# Mutating an antibody Fv against a serine kinase

The starting design is an antibody Fv modelled against a serine kinase, possibly just one domain of it.

Target: MDRAELRLHLERLDAAVPALRASSPDRRHFWQAFANMAAAIESKAMTSEDAQFVGRRAEEILSWHGLESTDQSI

Starting design: VH: EVQLVESGGGLVQPDGSLRLSCAVSGYSSGSWTRWNWIRQTPGKGLEWVASVVSKRLRDYNPSVKGRITISRDGSKNTFYLQMNSLRAEDTAVYYCAKQSNDDSLNWLDVWGQGTLVTVSS VL: DIQLTQSPSSLSASVGDRVTITCRASKSISSLLGNYLNWYQQKPGRAPKLLIYAASNLQSGVPSRFSGSGSGTHFTLTISSLQPEDFATYYCQQSILYPLTFGQGTKVEIK

Predicted structure:
Amino acid sequence: MDRAELRLHLERLDAAVPALRASSPDRRHFWQAFANMAAAIESKAMTSEDAQFVGRRAEEILSWHGLESTDQSI
Amino acid sequence: EVQLVESGGGLVQPDGSLRLSCAVSGYSSGSWTRWNWIRQTPGKGLEWVASVVSKRLRDYNPSVKGRITISRDGSKNTFYLQMNSLRAEDTAVYYCAKQSNDDSLNWLDVWGQGTLVTVSS
Amino acid sequence: DIQLTQSPSSLSASVGDRVTITCRASKSISSLLGNYLNWYQQKPGRAPKLLIYAASNLQSGVPSRFSGSGSGTHFTLTISSLQPEDFATYYCQQSILYPLTFGQGTKVEIK
């Protein structure tokens, strides 16, 4: 998957955040679902540089939605 | 071929502290991959302890909350389990495990060989 | 929390036997996305090894004599013709709800 395709998947992830928040029973389910989607995109990168780009963008997406956390309890 | 190797286990006194490490090889730059600690005792079997994704996203079993901290070194391919205020019930073999990269379903696809933690009573 | 109960807790079998292990969940571990039930094999002194993910999918390198089925709250692991290397403990594990939980294990011993 090239950089342009990765960007499209990241845009879909960004757009999915509000629905994902609404459908998650708690913050833990949200974080896990988001992380799963981000990891799936990151795993499709062909180069280490593109994987790092995906990693940074996924953190930026959380920041854009005001969603930052250091620890979660169940 | 992803490989995980635990280290840092050993004998520790009650109320003591210990830090476990998991070294990851054959897998590069998965900053959103979920890494887990699972422990195993003869009495309670397999128990999920904690997970980490990046520096920020950490999850804990309520049974260990407040005594155990998971972390990941962003500059190294290593993650850690810091264990404090140890009790006899924390005696177990501790495994690190990689979660699958599926966007919906989860499984633990790669496991380390384990490191034994013994808390003397 | 979701409790997983395996049956039987242990069994003795001969090479060539068909073996079936069940896993029952205290609540449904299925959704429209699939079944959140995984199976692991563990030999003494070794780490667990993934056999089956999402109830019925064989992990790469796992022999085809292993199969899994089920949905909702009832799942099975089947070994169609038991081999000497299959004597181990088998665990089910759910991943729909945290904390992740495991069954108590089923020990398969040589008769």

Numbering runs sequentially along each chain. Antibody residues carry a VH or VL label, and unlabelled residues belong to the target.

The Fv sits on a largely helical surface, mostly through VH. In CDR-H1, VH W32 lies among F34, A35, A38, A39, E42, G55, A58, E59 and L62. It hydrogen-bonds to the G55 backbone and, through its own backbone, to E42, which VH S31 also engages. In CDR-H2, VH R56 forms a salt bridge with E59 and VH D59 with R28, while VH L57 rests on W31. CDR-H3 reaches M37 and S43, and VL Y98 leans on R28 and Q32.

Each variant is compared with the baseline, the best design so far. All structures and outcomes here come from computer prediction, and none from experiment.

## VH S29I/D59S/N101Y

VH S29I/D59S/N101Y reduces predicted binding. Serine at VH 59 gives up the salt bridge with R28. The tyrosine at VH 101 lies against N36, A39 and A40 instead of S43, and VH I29 finds no stable partner. VH S31 also loses its backbone hydrogen bond to E42. The lost polar contacts may outweigh the new packing.

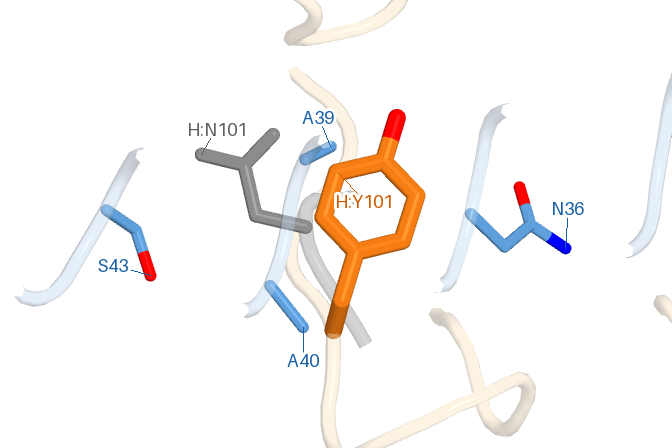
VH N101Y with target N36, A39, A40 and S43, showing the old side chain in gray, the new one in orange and target residues in blue. Throughout, dashed lines are the polar contacts of just the one model drawn; the description keeps to bonds found in a majority of the models.

## VH G30K/W32M/R58Q

With VH G30K/W32M/R58Q, predicted affinity falls sharply, and the model cannot place the Fv reliably. VH G30 and VH R58 only graze the target in the baseline, so suspicion falls on the tryptophan. A flexible methionine offers neither its broad ring nor its hydrogen-bond donor.

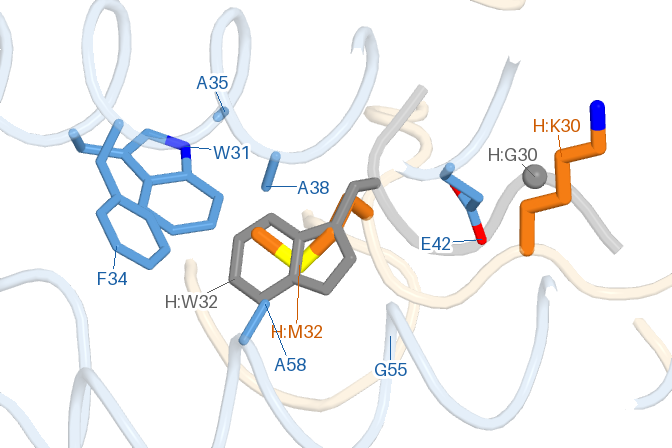
VH W32M and G30K with target W31, F34, A35, A38, E42, G55 and A58.

## VH W32V/T33K/R56H

Predicted binding is greatly reduced by VH W32V/T33K/R56H, and no dependable pose emerges. Valine is probably too small for the tryptophan's site, histidine is unlikely to keep the salt bridge with E59, and lysine adds bulk near A39. Their effects cannot be separated.

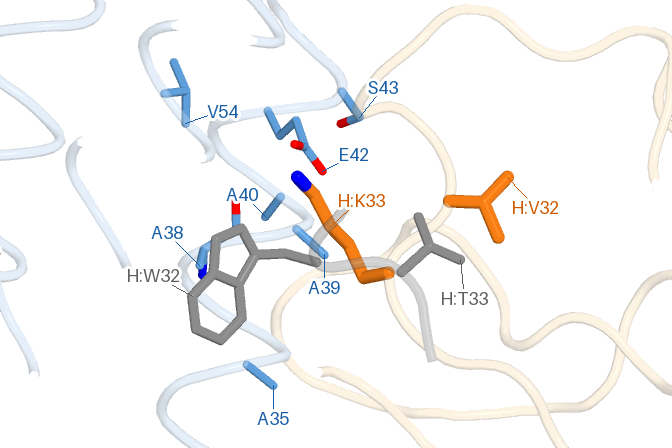
VH W32V and T33K, laid onto the baseline's pose, with target A35, A38, A39, E42 and V54.

## VH T33S/D59S/Q99D

VH T33S/D59S/Q99D brings a steep fall in predicted affinity and leaves the pose uncertain. The charge that pairs with R28 is removed, and a new one appears beside N36. VH T33 and VH Q99 have only marginal target contact in the baseline, but they might support the shape of their loops.

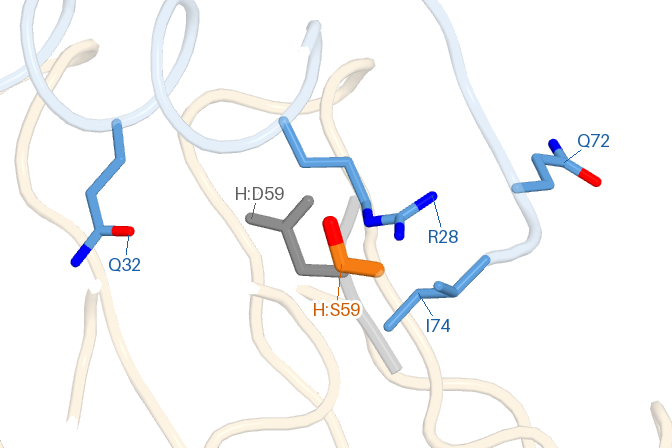
VH D59S with target R28, Q32, Q72 and I74.

## VH W32F

VH W32F alone reduces predicted binding severely, with no reliable pose. Phenylalanine is aromatic, but it is smaller than tryptophan and lacks the ring NH that can bond to the G55 backbone. The alanine-lined site seems to need the larger ring, the donor or both, which would also fit the methionine and valine results.

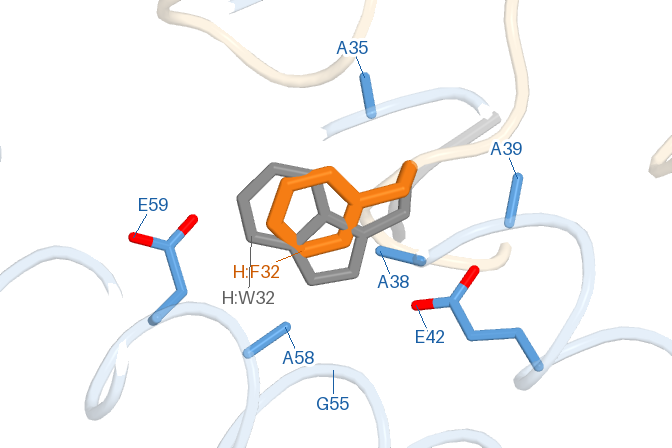
VH W32F with target A35, A38, A39, E42, G55, A58 and E59.

## VH T33H/R56T/D103I

Predicted affinity falls a long way with VH T33H/R56T/D103I, and the placement is again uncertain. Threonine cannot replace arginine's salt bridge with E59 or, probably, its reach to E68. Histidine may crowd the space near A39 and E42, and isoleucine replaces an aspartate that rests on M37. Any of these could contribute.

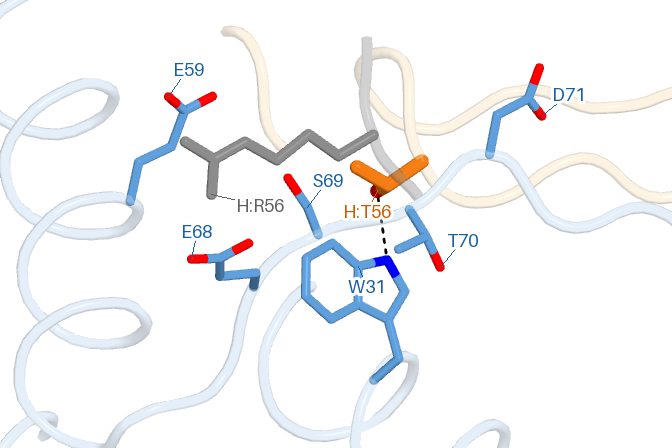
VH R56T with target W31, E59, E68, S69, T70 and D71.

## VH S54T

VH S54T improves predicted binding and is carried into the baseline. The serine only brushes E59 and the threonine has no lasting target contact, but nearby VH R56 now packs against S69. The benefit is probably indirect, perhaps because a branched side chain steadies CDR-H2.

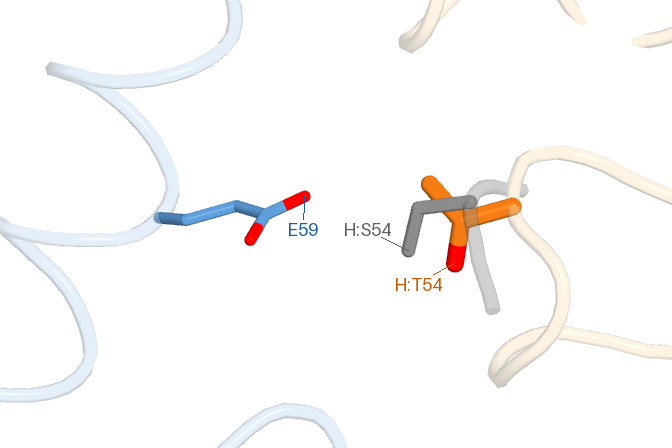
VH S54T with target E59.

## VH R34Y/R56P/D103G

Predicted binding is much reduced by VH R34Y/R56P/D103G. The tyrosine gains packing on A35 and N36, but proline, lying along S69, T70 and D71, cannot keep the salt bridge with E59. Glycine all but lets go of M37, and VH N106 loses a hydrogen bond to N36. Added packing apparently does not repay these losses.

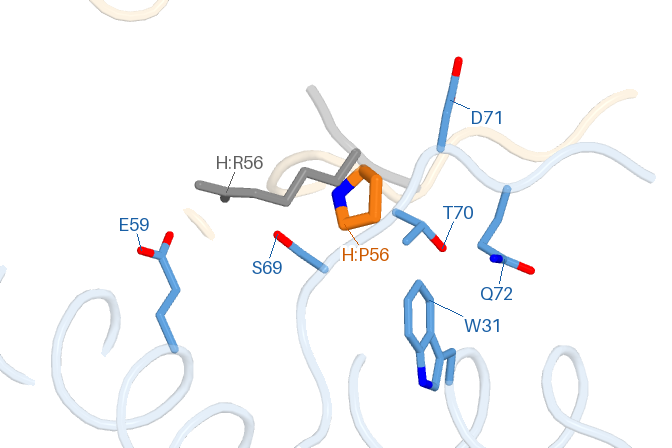
VH R56P with target W31, E59, S69, T70, D71 and Q72.

## VH W32F on the VH S54T background

Repeated on this baseline, VH W32F makes predicted affinity fall drastically, and the model settles on no trustworthy pose. The change in CDR-H2 evidently does not compensate for losing tryptophan's fit between the helices and its bond to G55.

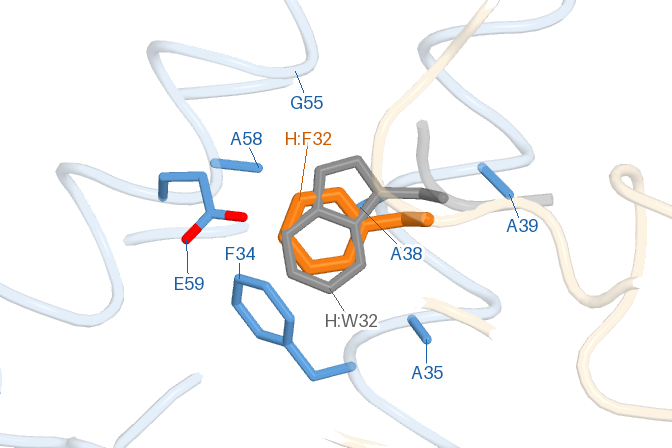
VH W32F with target F34, A35, A38, A39, G55, A58 and E59.

## VH S100H/S104G and VL P99Q

Predicted affinity rises with VH S100H/S104G and VL P99Q, and all three join the baseline. None of the old residues holds the target, and of the new ones only the histidine skims S43.

The differences lie around them. VH R34 and VH D59 gain hydrogen bonds to Q32, and VH N101 moves from S43 to N36, while VH D103 leaves M37 and VH N106 loses its bond to N36. Adding a glycine and removing a proline may let the loops settle differently, though no single mutation can be credited.

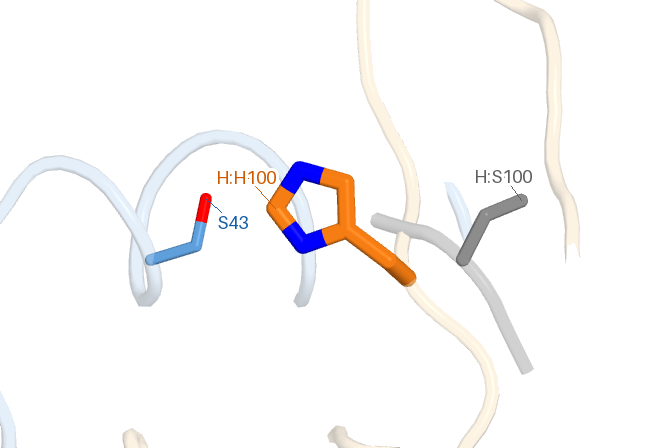
VH S100H with target S43.

## VL I96G

VL I96G leaves predicted binding essentially unchanged and is not kept. Neither residue makes steady target contact. Neighbouring VL L97 gains packing on H29 and A33, but this brings no clear advantage.

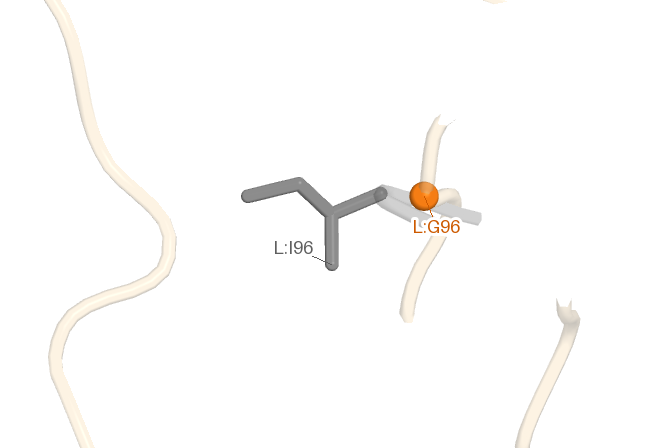
VL I96G, with no target residue close enough to be drawn.

## VH S31K/R58T and VL S95N

Predicted binding is improved by VH S31K/R58T with VL S95N, and this variant becomes the baseline. The lysine gives up serine's side-chain hydrogen bond to E42 but keeps the backbone one, extends across G55 and forms a salt bridge with E59. VH T58 retains the arginine's backbone bond to R28, and VL 95 stays out of contact. A long, positive side chain reaching an acidic residue is the likeliest explanation, although the lysine is not tested alone.

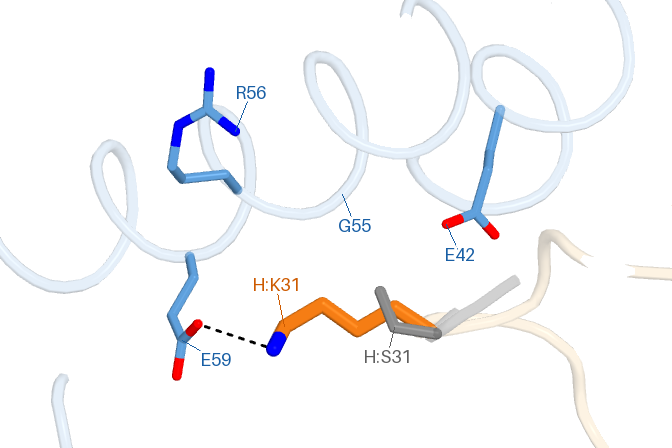
VH S31K with target E42, G55, R56 and E59.

## VH D59S/N101D and VL Y98R

VH D59S/N101D with VL Y98R reduces predicted binding substantially. The serine still bonds to Q32 but loses the salt bridge with R28, and the VH T58 backbone lets go of R28 too. VL R98 gives up tyrosine's packing on H29 and brings a positive charge close to R28, probably repelling it. VH D101 keeps the asparagine's contacts but sets a charge against A39 and A40.

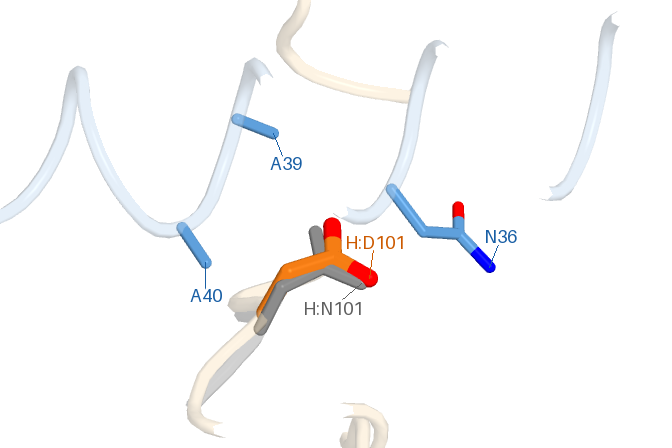
VH N101D with target N36, A39 and A40.

## VH W32F/R56Y/N101F

With VH W32F/R56Y/N101F, predicted affinity falls heavily and no credible pose remains. By now VH R56 only grazes T70, S73 and I74, while VH N101 nestles against N36, A39 and A40. Given its earlier effect alone, VH W32F could be enough to explain the result, so little is learned about the other rings.

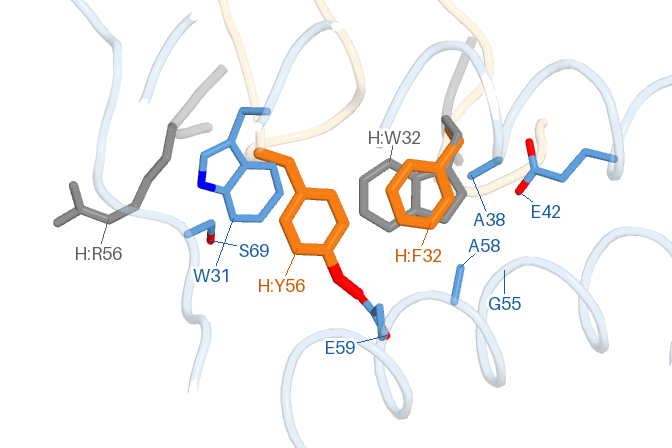
VH W32F and R56Y with target W31, A38, E42, G55, A58, E59 and S69.

## VH T58R

Restoring arginine with VH T58R leaves predicted affinity about level, so threonine stays. Both residues bond to R28 through the backbone, which may be why they are interchangeable. This suggests that VH R58T contributes little to the earlier gain.

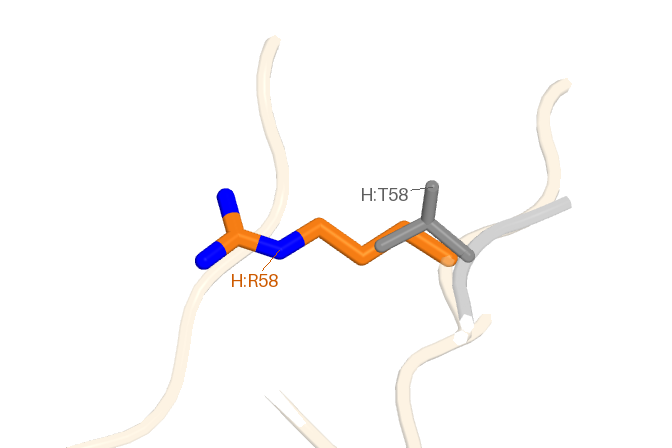
VH T58R, with no target residue near enough to be drawn.

## VH G30A/T58I/D59P

Predicted binding is about the same with VH G30A/T58I/D59P, and the baseline stands. Proline loses the salt bridge with R28 and the hydrogen bond to Q32, and isoleucine loses the backbone bond to R28. Alanine, like glycine, only brushes E42, while VL L97 gains packing on H29.

The contacts do not readily explain so neutral a result. It suggests that the salt bridge is dispensable in some settings, and that its loss may not account for the VH D59S variants.

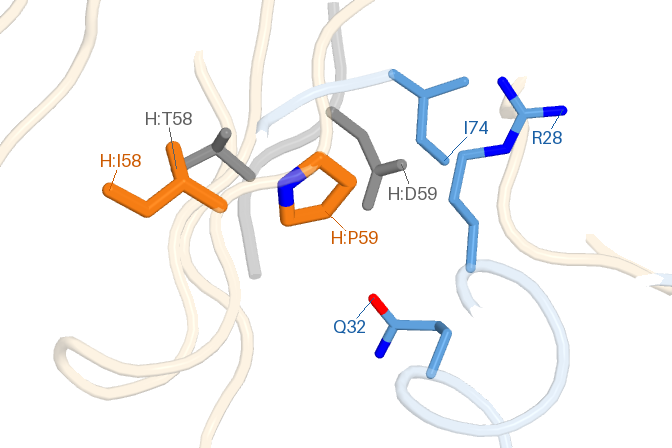
VH D59P and T58I with target R28, Q32 and I74.

## VH K55G/N101Y and VL Q99L

VH K55G/N101Y with VL Q99L produces a large fall in predicted affinity. The tyrosine hydrogen-bonds to N36 but gives up packing on A40, and VH Q99 loses its own bond to N36. VH R56 regains a salt bridge with E59. VH 55 and VL 99 have little or no target contact before or after. These exchanges hardly explain the size of the fall, so altered loop shape may be involved.

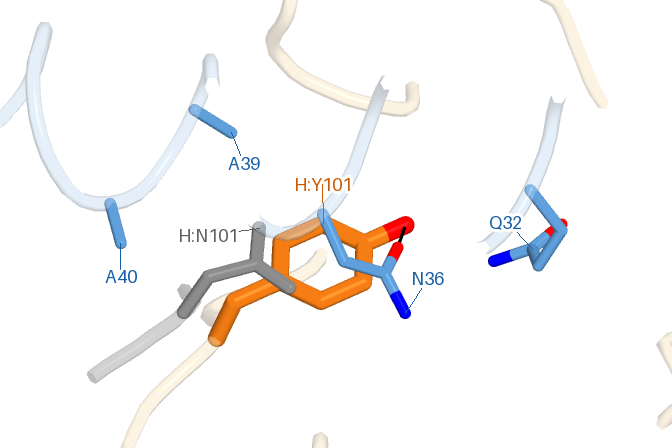
VH N101Y with target Q32, N36, A39 and A40.

## VH S29N/K31R/D102I

Predicted binding is reduced by VH S29N/K31R/D102I. Arginine keeps the backbone bond to E42 and the packing on G55, but despite its charge it does not reproduce lysine's salt bridge with E59. Isoleucine removes the salt bridge between VH D102 and K44, and VH 29 shifts from A51 to Q52. The lost charge pairs are a plausible cause.

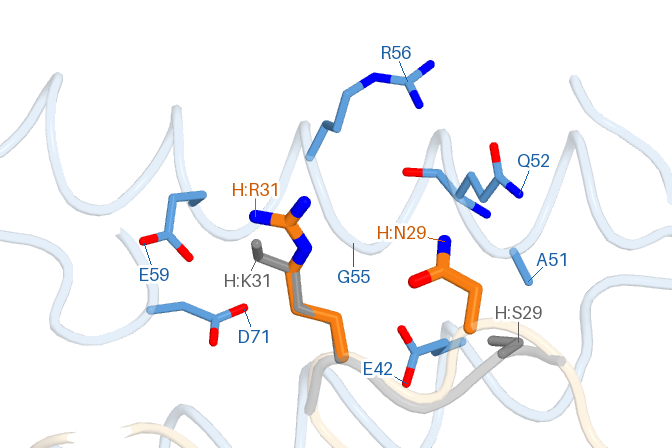
VH K31R and S29N with target E42, A51, Q52, G55, R56 and E59.

## The resulting design

The best design carries VH S31K/S54T/R58T/S100H/S104G and VL S95N/P99Q. Its predicted binding is greatly improved over the start, and its interface is modelled with confidence.

Final design: VH: EVQLVESGGGLVQPDGSLRLSCAVSGYSSGKWTRWNWIRQTPGKGLEWVASVVTKRLTDYNPSVKGRITISRDGSKNTFYLQMNSLRAEDTAVYYCAKQHNDDGLNWLDVWGQGTLVTVSS VL: DIQLTQSPSSLSASVGDRVTITCRASKSISSLLGNYLNWYQQKPGRAPKLLIYAASNLQSGVPSRFSGSGSGTHFTLTISSLQPEDFATYYCQQNILYQLTFGQGTKVEIK

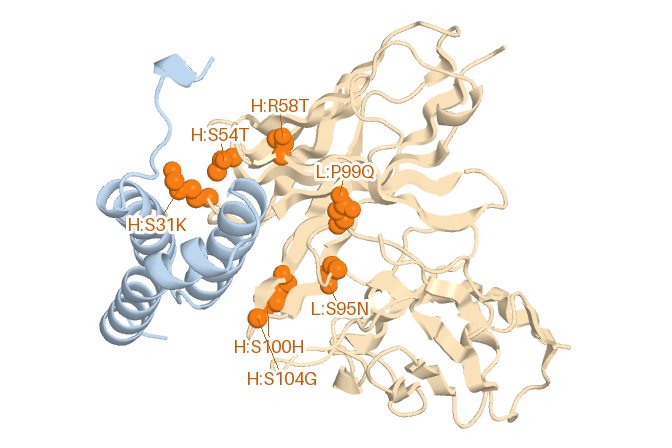
The whole final complex, with the target in pale blue, the Fv in pale orange and side chains that differ from the start as orange spheres.

## What this target wants from a binder

Above all, the predictions favor tryptophan at VH 32, filling the site around A35, A38, A39, G55 and A58 and bonding to the G55 backbone. Even phenylalanine is a poor substitute in the model.

Around that anchor they favor complementary charges: lysine at VH 31 for E59 and aspartate at VH 102 for K44, although neither is tested alone. Aspartate at VH 59 suits R28 and Q32, but a proline-containing variant does about as well. VH Q99 and VH N101 supply neutral amides near N36, while VH L57 covers W31 and VL Y98 covers H29. Away from direct contact, threonine is preferred to serine at VH 54.

The predictions argue against shrinking VH W32 and, less firmly, against placing a positive charge beside R28. Every variant that replaces VH R56 or VH N101 also fares worse, though always alongside other mutations. Extra packing alone is no guarantee of higher predicted affinity, especially when it displaces polar contacts.